Side-chain replacements in a minibinder against an Xcc1710-like protein

The target is a bacterial Xcc1710-like domain-containing protein.

Target sequence: MALIDRYSFGSVTIGGRSYASDLIIYPDKIQEEWWRKEGHRLQTEDIPDVLADPPEILVIGQGDPGRMQIDPRVTEALKQLNVRVLAAPTKKACEEFNRLVEQGKKVIAALHLTC

Starting minibinder sequence: SREQMRAAARMVLDHYRGMIARNEEITKEDQEQFEDNMHPYRHLPEGKALKRLYAEIIAHRRRMLAQ

All structures and binding outcomes described here come from computational prediction, and none has been measured.

The first trial makes the replacement Pro40Tyr in the binder's second helix. The starting design has no reliable pose on the target, so no contacts can be assigned to the proline. The replacement is predicted to strengthen binding greatly, and the variant becomes the template, the best design so far on which further trials are built. Tyr40 lies against target Ala20, Ser21 and Glu33 and hydrogen-bonds to the glutamate. Its ring and hydroxyl probably supply an anchor that proline cannot, and restoring a backbone NH may also steady the helix.

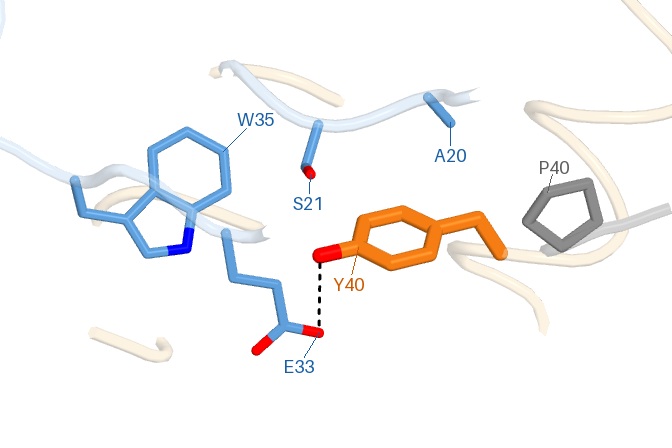
Pro40Tyr beside target Ala20, Ser21, Glu33 and Trp35, with the old side chain in gray, the new one in orange and target residues in blue. Dashes in these pictures mark polar contacts in a single prediction; a bond that most other predictions lack is treated as absent in the text.

Trial 2 tests Asp36Ala, a turn earlier in the same helix, where the aspartate touches target Ser18 and hydrogen-bonds to it. Predicted binding strengthens by a wide margin, and Ala36 joins the template. The alanine still rests on Ser18, while the polar contacts nearby rearrange. Binder Asp30 gains a hydrogen bond to target Ser8, binder Gln33 trades its bond to the Ser8 backbone for bonds to Ser11, and binder Asn37 loses its bond to the backbone of target Gly10. Alanine favors a helix far more than aspartate does, which may outweigh the lost bond to Ser18.

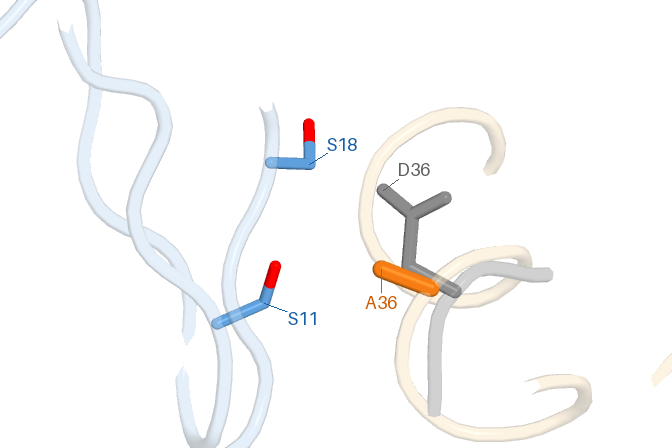
Asp36Ala with target Ser11 and Ser18.

Trial 3 turns to the first helix with His15Tyr, at a residue that leans on target Phe9. The model finds essentially no change in binding, and the template keeps histidine. Tyrosine meets the same phenylalanine, suggesting that either flat ring can serve.

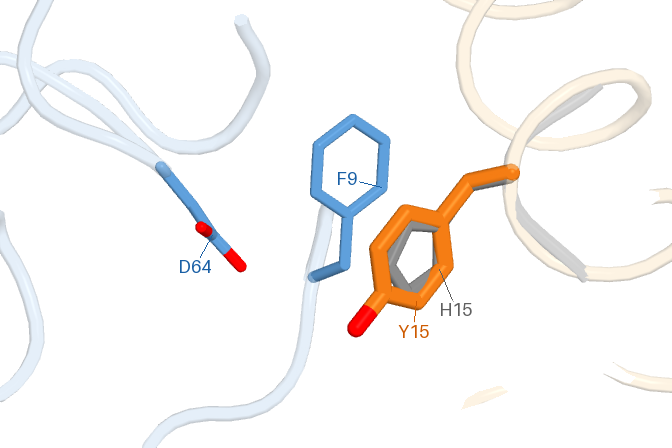
His15Tyr near target Phe9 and Asp64.

In trial 4, Met11Leu alters a side chain that sits against target Phe9, Thr114 and Cys115. Binding is predicted to stay about the same, so the replacement is set aside. Leucine reaches the same residues, and the site apparently has no special need for methionine's sulfur or its unbranched shape.

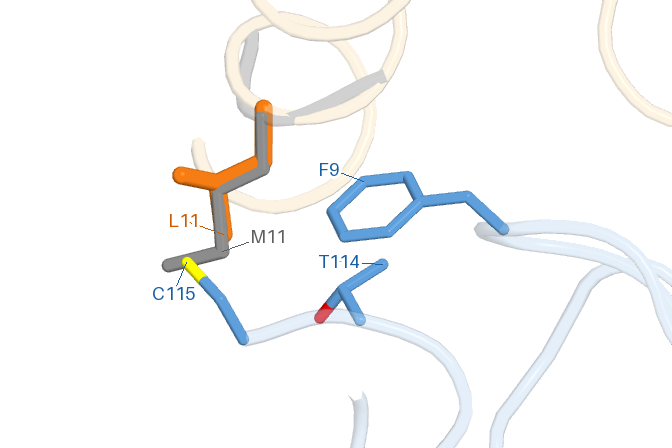
Met11Leu with target Phe9, Thr114 and Cys115.

Trial 5 combines Gln4Glu and Val12Ala, both in the first helix. Gln4 lies on target Trp35 and hydrogen-bonds to the backbone of Arg36, while Val12 touches target Phe9. Together they are predicted to weaken binding severely, and neither is kept. The variant has no dependable pose. Alanine may leave a gap beside Phe9, and glutamate puts a charge against the tryptophan while giving up an amide donor, but the trial cannot separate these effects.

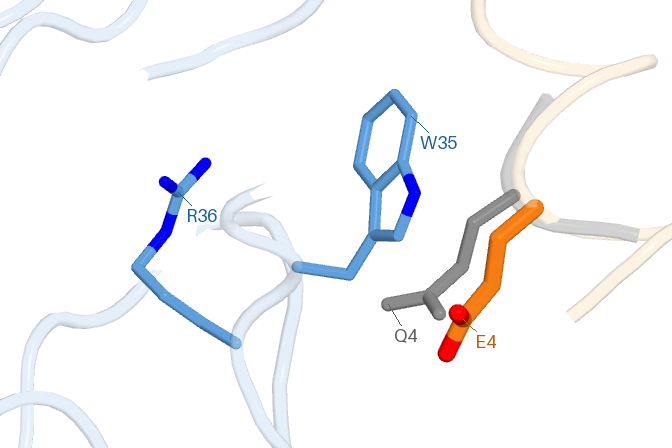
Gln4Glu near target Trp35 and Arg36, with the variant laid onto the template's pose.

Trial 6 introduces His15Val, again at the ring that contacts target Phe9. This replacement is predicted to weaken binding sharply, and His15 stays. The model no longer places the binder with confidence. Since tyrosine is tolerated here, the likely explanation is that valine is too short to stand in for a ring, and its branching near the backbone also suits a helix poorly. A more hydrophobic side chain need not be a better partner for phenylalanine.

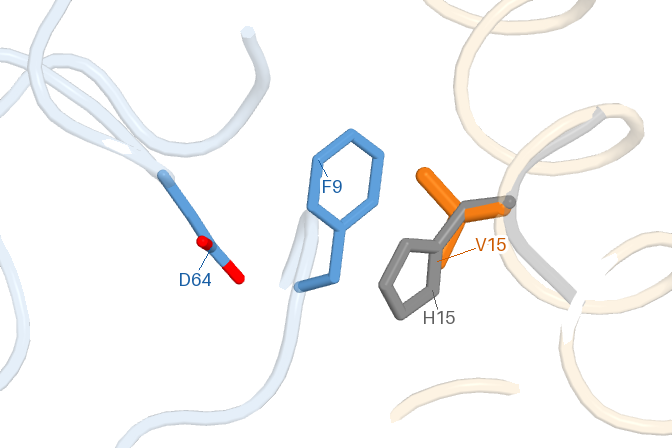
His15Val near target Phe9 and Asp64, with the variant superimposed on the template's pose.

Gln4Phe, in trial 7, replaces the glutamine that touches target Trp35 and bonds to the Arg36 backbone. Predicted binding hardly moves, and the template is unchanged. Phenylalanine keeps the tryptophan contact but cannot make the hydrogen bond. Elsewhere, binder Asn37 regains its bond to the backbone of target Gly10, and binder Gln33 loses one to target Ser8. The bond to Arg36 seems dispensable when Trp35 remains covered.

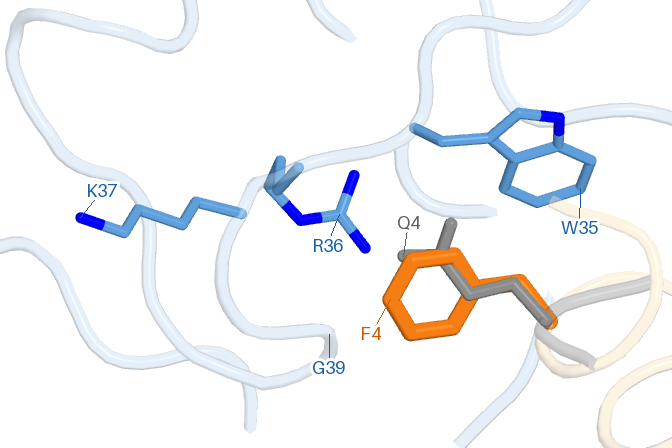
Gln4Phe beside target Trp35, Arg36, Lys37 and Gly39.

Trial 8 pairs Val12Lys with Asp30Ser. The valine contacts target Phe9, and the aspartate hydrogen-bonds to target Ser8. A large weakening of binding is predicted, and both replacements are dropped. No credible pose remains. A long, charged lysine plausibly fits badly where valine meets the aromatic ring, although a contribution from Ser30 cannot be excluded.

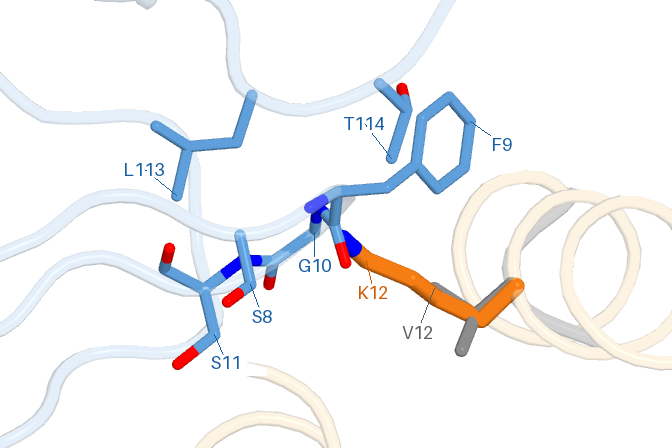
Val12Lys among target Ser8, Phe9, Gly10, Ser11, Leu113 and Thr114, with the variant laid onto the template's pose.

Trial 9 tries Gln4Met, once more changing the residue that meets target Trp35 and the Arg36 backbone. The prediction is for binding much like the template's, so glutamine remains. Methionine lies on Trp35 without the hydrogen bond. Glutamine, phenylalanine and methionine thus perform alike, which suggests that a sizeable neutral side chain is enough here.

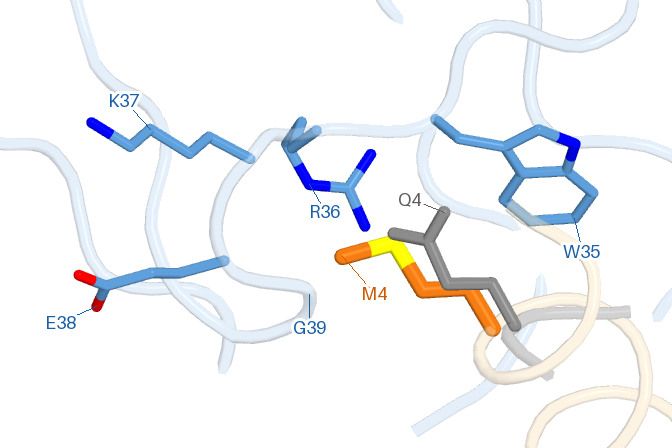
Gln4Met alongside the target segment from Trp35 to Gly39.

Trial 10 changes both helices, with His15Arg and Glu29Met. His15 rests against target Phe9 and Glu29 against target Arg6. The pair is predicted to weaken binding markedly and is not carried forward. This variant also lacks a trustworthy pose. Flexible, charged arginine may be a poor substitute for the ring, and methionine removes a negative charge from beside Arg6. Either could be responsible.

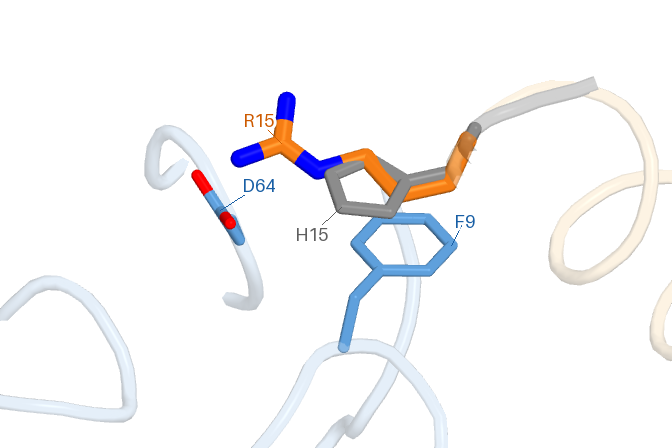
His15Arg near target Phe9 and Asp64, with the variant placed in the template's pose.

In trial 11, Ala36Glu lengthens the small side chain that touches target Ser18. Computed binding is roughly level with the template, which retains alanine. The glutamate extends along Ser18, Tyr19 and Ala20. Binder Gln33 and Asn37 recover bonds to the backbone of target Ser8 and Gly10, respectively, while the bond from Asp30 to Ser8 and some from Gln33 to Ser11 disappear. Because glutamate is tolerated, charge alone is unlikely to explain the poorer showing of aspartate. Helix preference, which alanine and glutamate share, fits all three residues better.

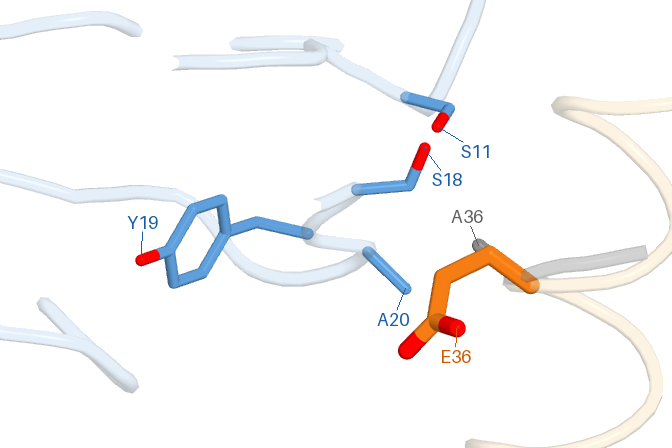
Ala36Glu with target Ser11, Ser18, Tyr19 and Ala20.

Trial 12 combines Gln33Glu with Tyr40Pro. Binder Gln33 touches target Arg6 and Ser8 and hydrogen-bonds to Ser8, Ser11 and Thr13. Tyr40 covers target Ala20, Ser21 and Glu33, bonding to the last. The combination is predicted to weaken binding substantially, and the template stands. The binder's new Glu33 forms a salt bridge with Arg6 and still bonds to Ser11 and Thr13, but Pro40 reaches only Ala20. The first helix also loses contacts with target Trp35, Arg36 and Cys115. Given the first trial, removal of the tyrosine is the likelier cause, and the new salt bridge does not rescue the pair.

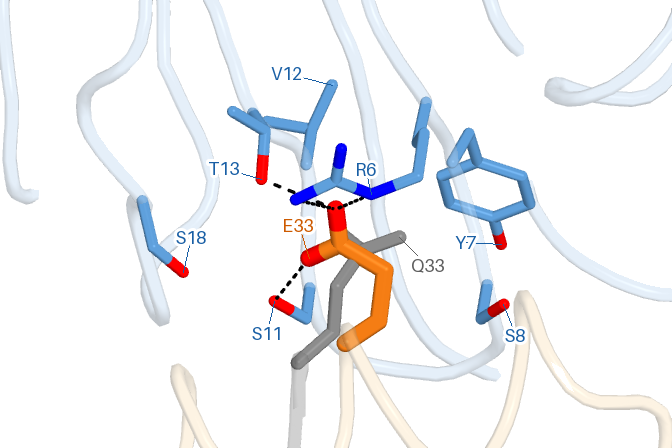
Gln33Glu among target Arg6, Ser8, Ser11, Val12, Thr13 and their neighbors.

Trial 13 makes the replacement Met5Glu, where the first helix lies against target Trp35. No appreciable change in binding is predicted, and Met5 is retained. The glutamate still touches Trp35 but comes close to the like charge of target Glu33. Binder Tyr40 loses its hydrogen bond to that residue and binder Gln33 loses one to target Ser11, while Asn37 gains one to the backbone of target Gly10. These contacts do not clearly explain why the repulsion costs so little.

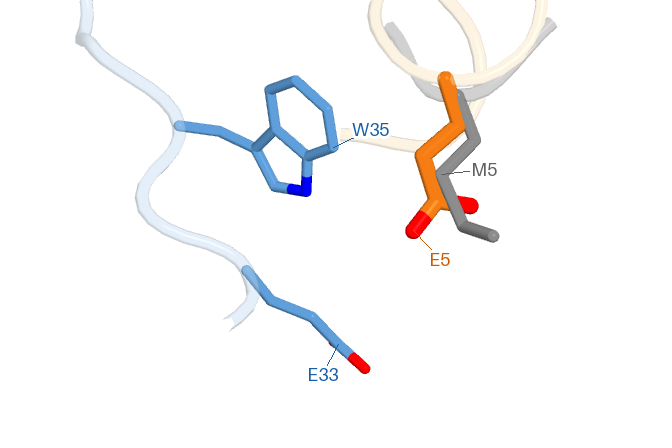
Met5Glu beside target Glu33 and Trp35.

Trial 14 brings together Met11Glu and Gln33Gly. Met11 contacts target Phe9, Thr114 and Cys115, and binder Gln33 touches target Arg6 while bonding to Ser8, Ser11 and Thr13. The pair is predicted to strengthen binding, and both replacements enter the template. Glu11 preserves the methionine's contacts and adds hydrogen bonds to Thr114 and the Cys115 backbone. Gly33 only grazes Ser8 and Ser11. Binder Asn37 now settles against target Gly10 and bonds to its backbone, while Asp30 loses its bond to Ser8. The glutamate may help by combining packing with polar bonding, or glycine may let the helix sit closer, but neither replacement is tested alone.

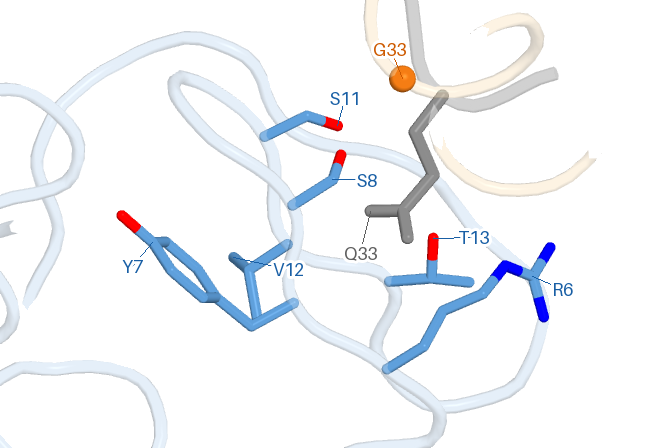
Gln33Gly with target Arg6, Tyr7, Ser8, Ser11, Val12 and Thr13.

Trial 15 applies Asp30Thr to the new template, in which the aspartate merely brushes target Ser8. Binding is expected to remain about the same, and Asp30 stays. Threonine makes fuller contact with Ser8, and binder Tyr16 now touches target Phe9 and bonds to its backbone. The added contacts bring no evident benefit, suggesting that position 30 is peripheral in this template.

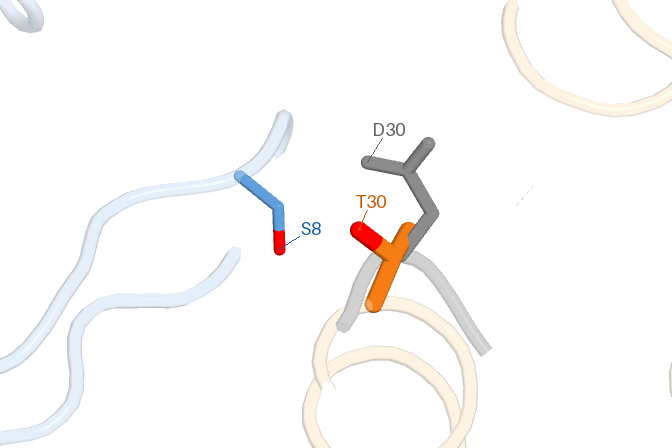
Asp30Thr next to target Ser8.

Glu29Asp, in trial 16, shortens the acidic side chain lying against target Arg6. The replacement leaves predicted binding essentially unchanged and is not adopted. Aspartate keeps the contact and forms a salt bridge with the arginine. Both acids offer a complementary charge, so the exact geometry may matter little.

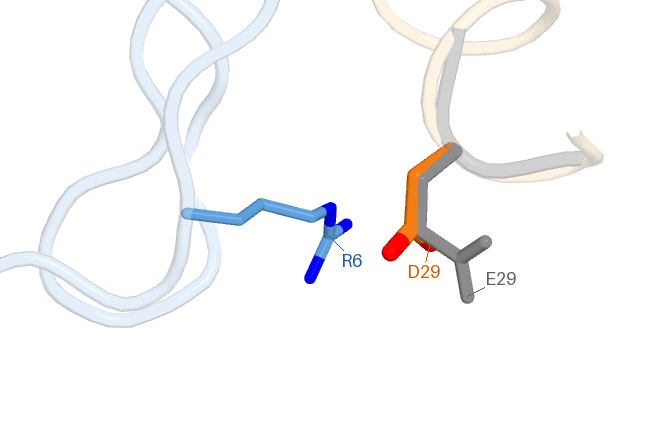
Glu29Asp next to target Arg6.

Trial 17 repeats His15Tyr on the current template, where the histidine still contacts target Phe9. Again binding is predicted neither to strengthen nor to weaken appreciably, and histidine remains. Tyrosine lies against Phe9, while binder Asn37 loses its close packing with target Gly10. The agreement across both templates supports the idea that the ring is the useful feature.

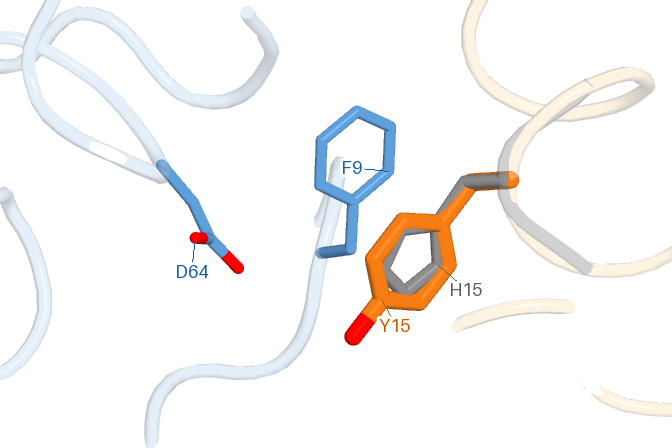
His15Tyr in the later template, near target Phe9 and Asp64.

Trial 18 tests Tyr41Pro in the second helix, where the tyrosine makes only glancing contact with target Ala20 and Trp35. The replacement is predicted to weaken binding, and Tyr41 is kept. Proline has no persistent contact with the target, and its neighbors shift. Binder Asn37 loses its hold on target Gly10 and Tyr40 leaves target Ala20, although Gly33 gains a backbone bond to target Ser11 and Ala36 meets target Ser18 and Tyr19. Proline probably distorts the helix next to Tyr40, showing how a residue that scarcely touches the target can support those that do.

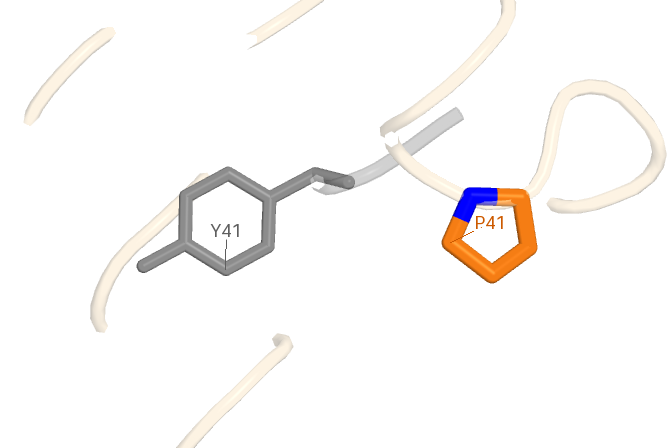
Tyr41Pro, with the template laid onto the variant's pose and no target residue close enough to be drawn.

The best design overall is the template from trial 14, carrying Met11Glu, Gln33Gly, Asp36Ala and Pro40Tyr. It has a confidently modelled interface and is predicted to bind far more strongly than the starting design.

Final minibinder sequence: SREQMRAAAREVLDHYRGMIARNEEITKEDQEGFEANMHYYRHLPEGKALKRLYAEIIAHRRRMLAQ

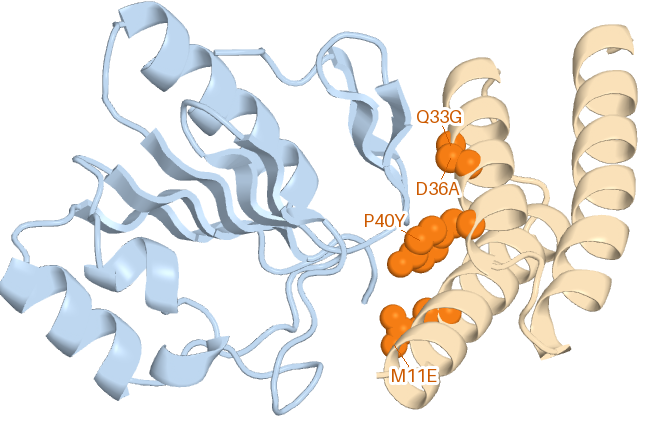
The final complex, with the target in pale blue, the binder in pale orange and the side chains that differ from the start as orange spheres.

For this target, the predictions favor a binder whose first helix covers Phe9 and Trp35. Against Phe9 they favor a ring at binder position 15, either histidine or tyrosine, and retention of Val12, although that valine is only ever changed alongside another residue. Position 11 accepts methionine or leucine, and in the best design its glutamate also bonds to target Thr114 and Cys115. Against Trp35, position 4 accepts glutamine, methionine or phenylalanine, and position 5 methionine or glutamate.

On the second helix, the predictions favor tyrosine at position 40, reaching target Ala20, Ser21 and Glu33, and alanine or glutamate at position 36 near target Ser18. In the best design, position 33 is a glycine, Asn37 bonds to the backbone of target Gly10, and the acidic Glu29 and Glu32 meet target Arg6, the latter through a salt bridge. The clearest things to avoid are proline at 40 or 41, aspartate at 36 and valine at 15. Paired trials also cast doubt on alanine or lysine at 12, glutamate at 4, arginine at 15 and methionine at 29. Extra contacts often leave predicted binding unchanged, so the priority appears to be well-formed helices that keep the aromatic contacts in place.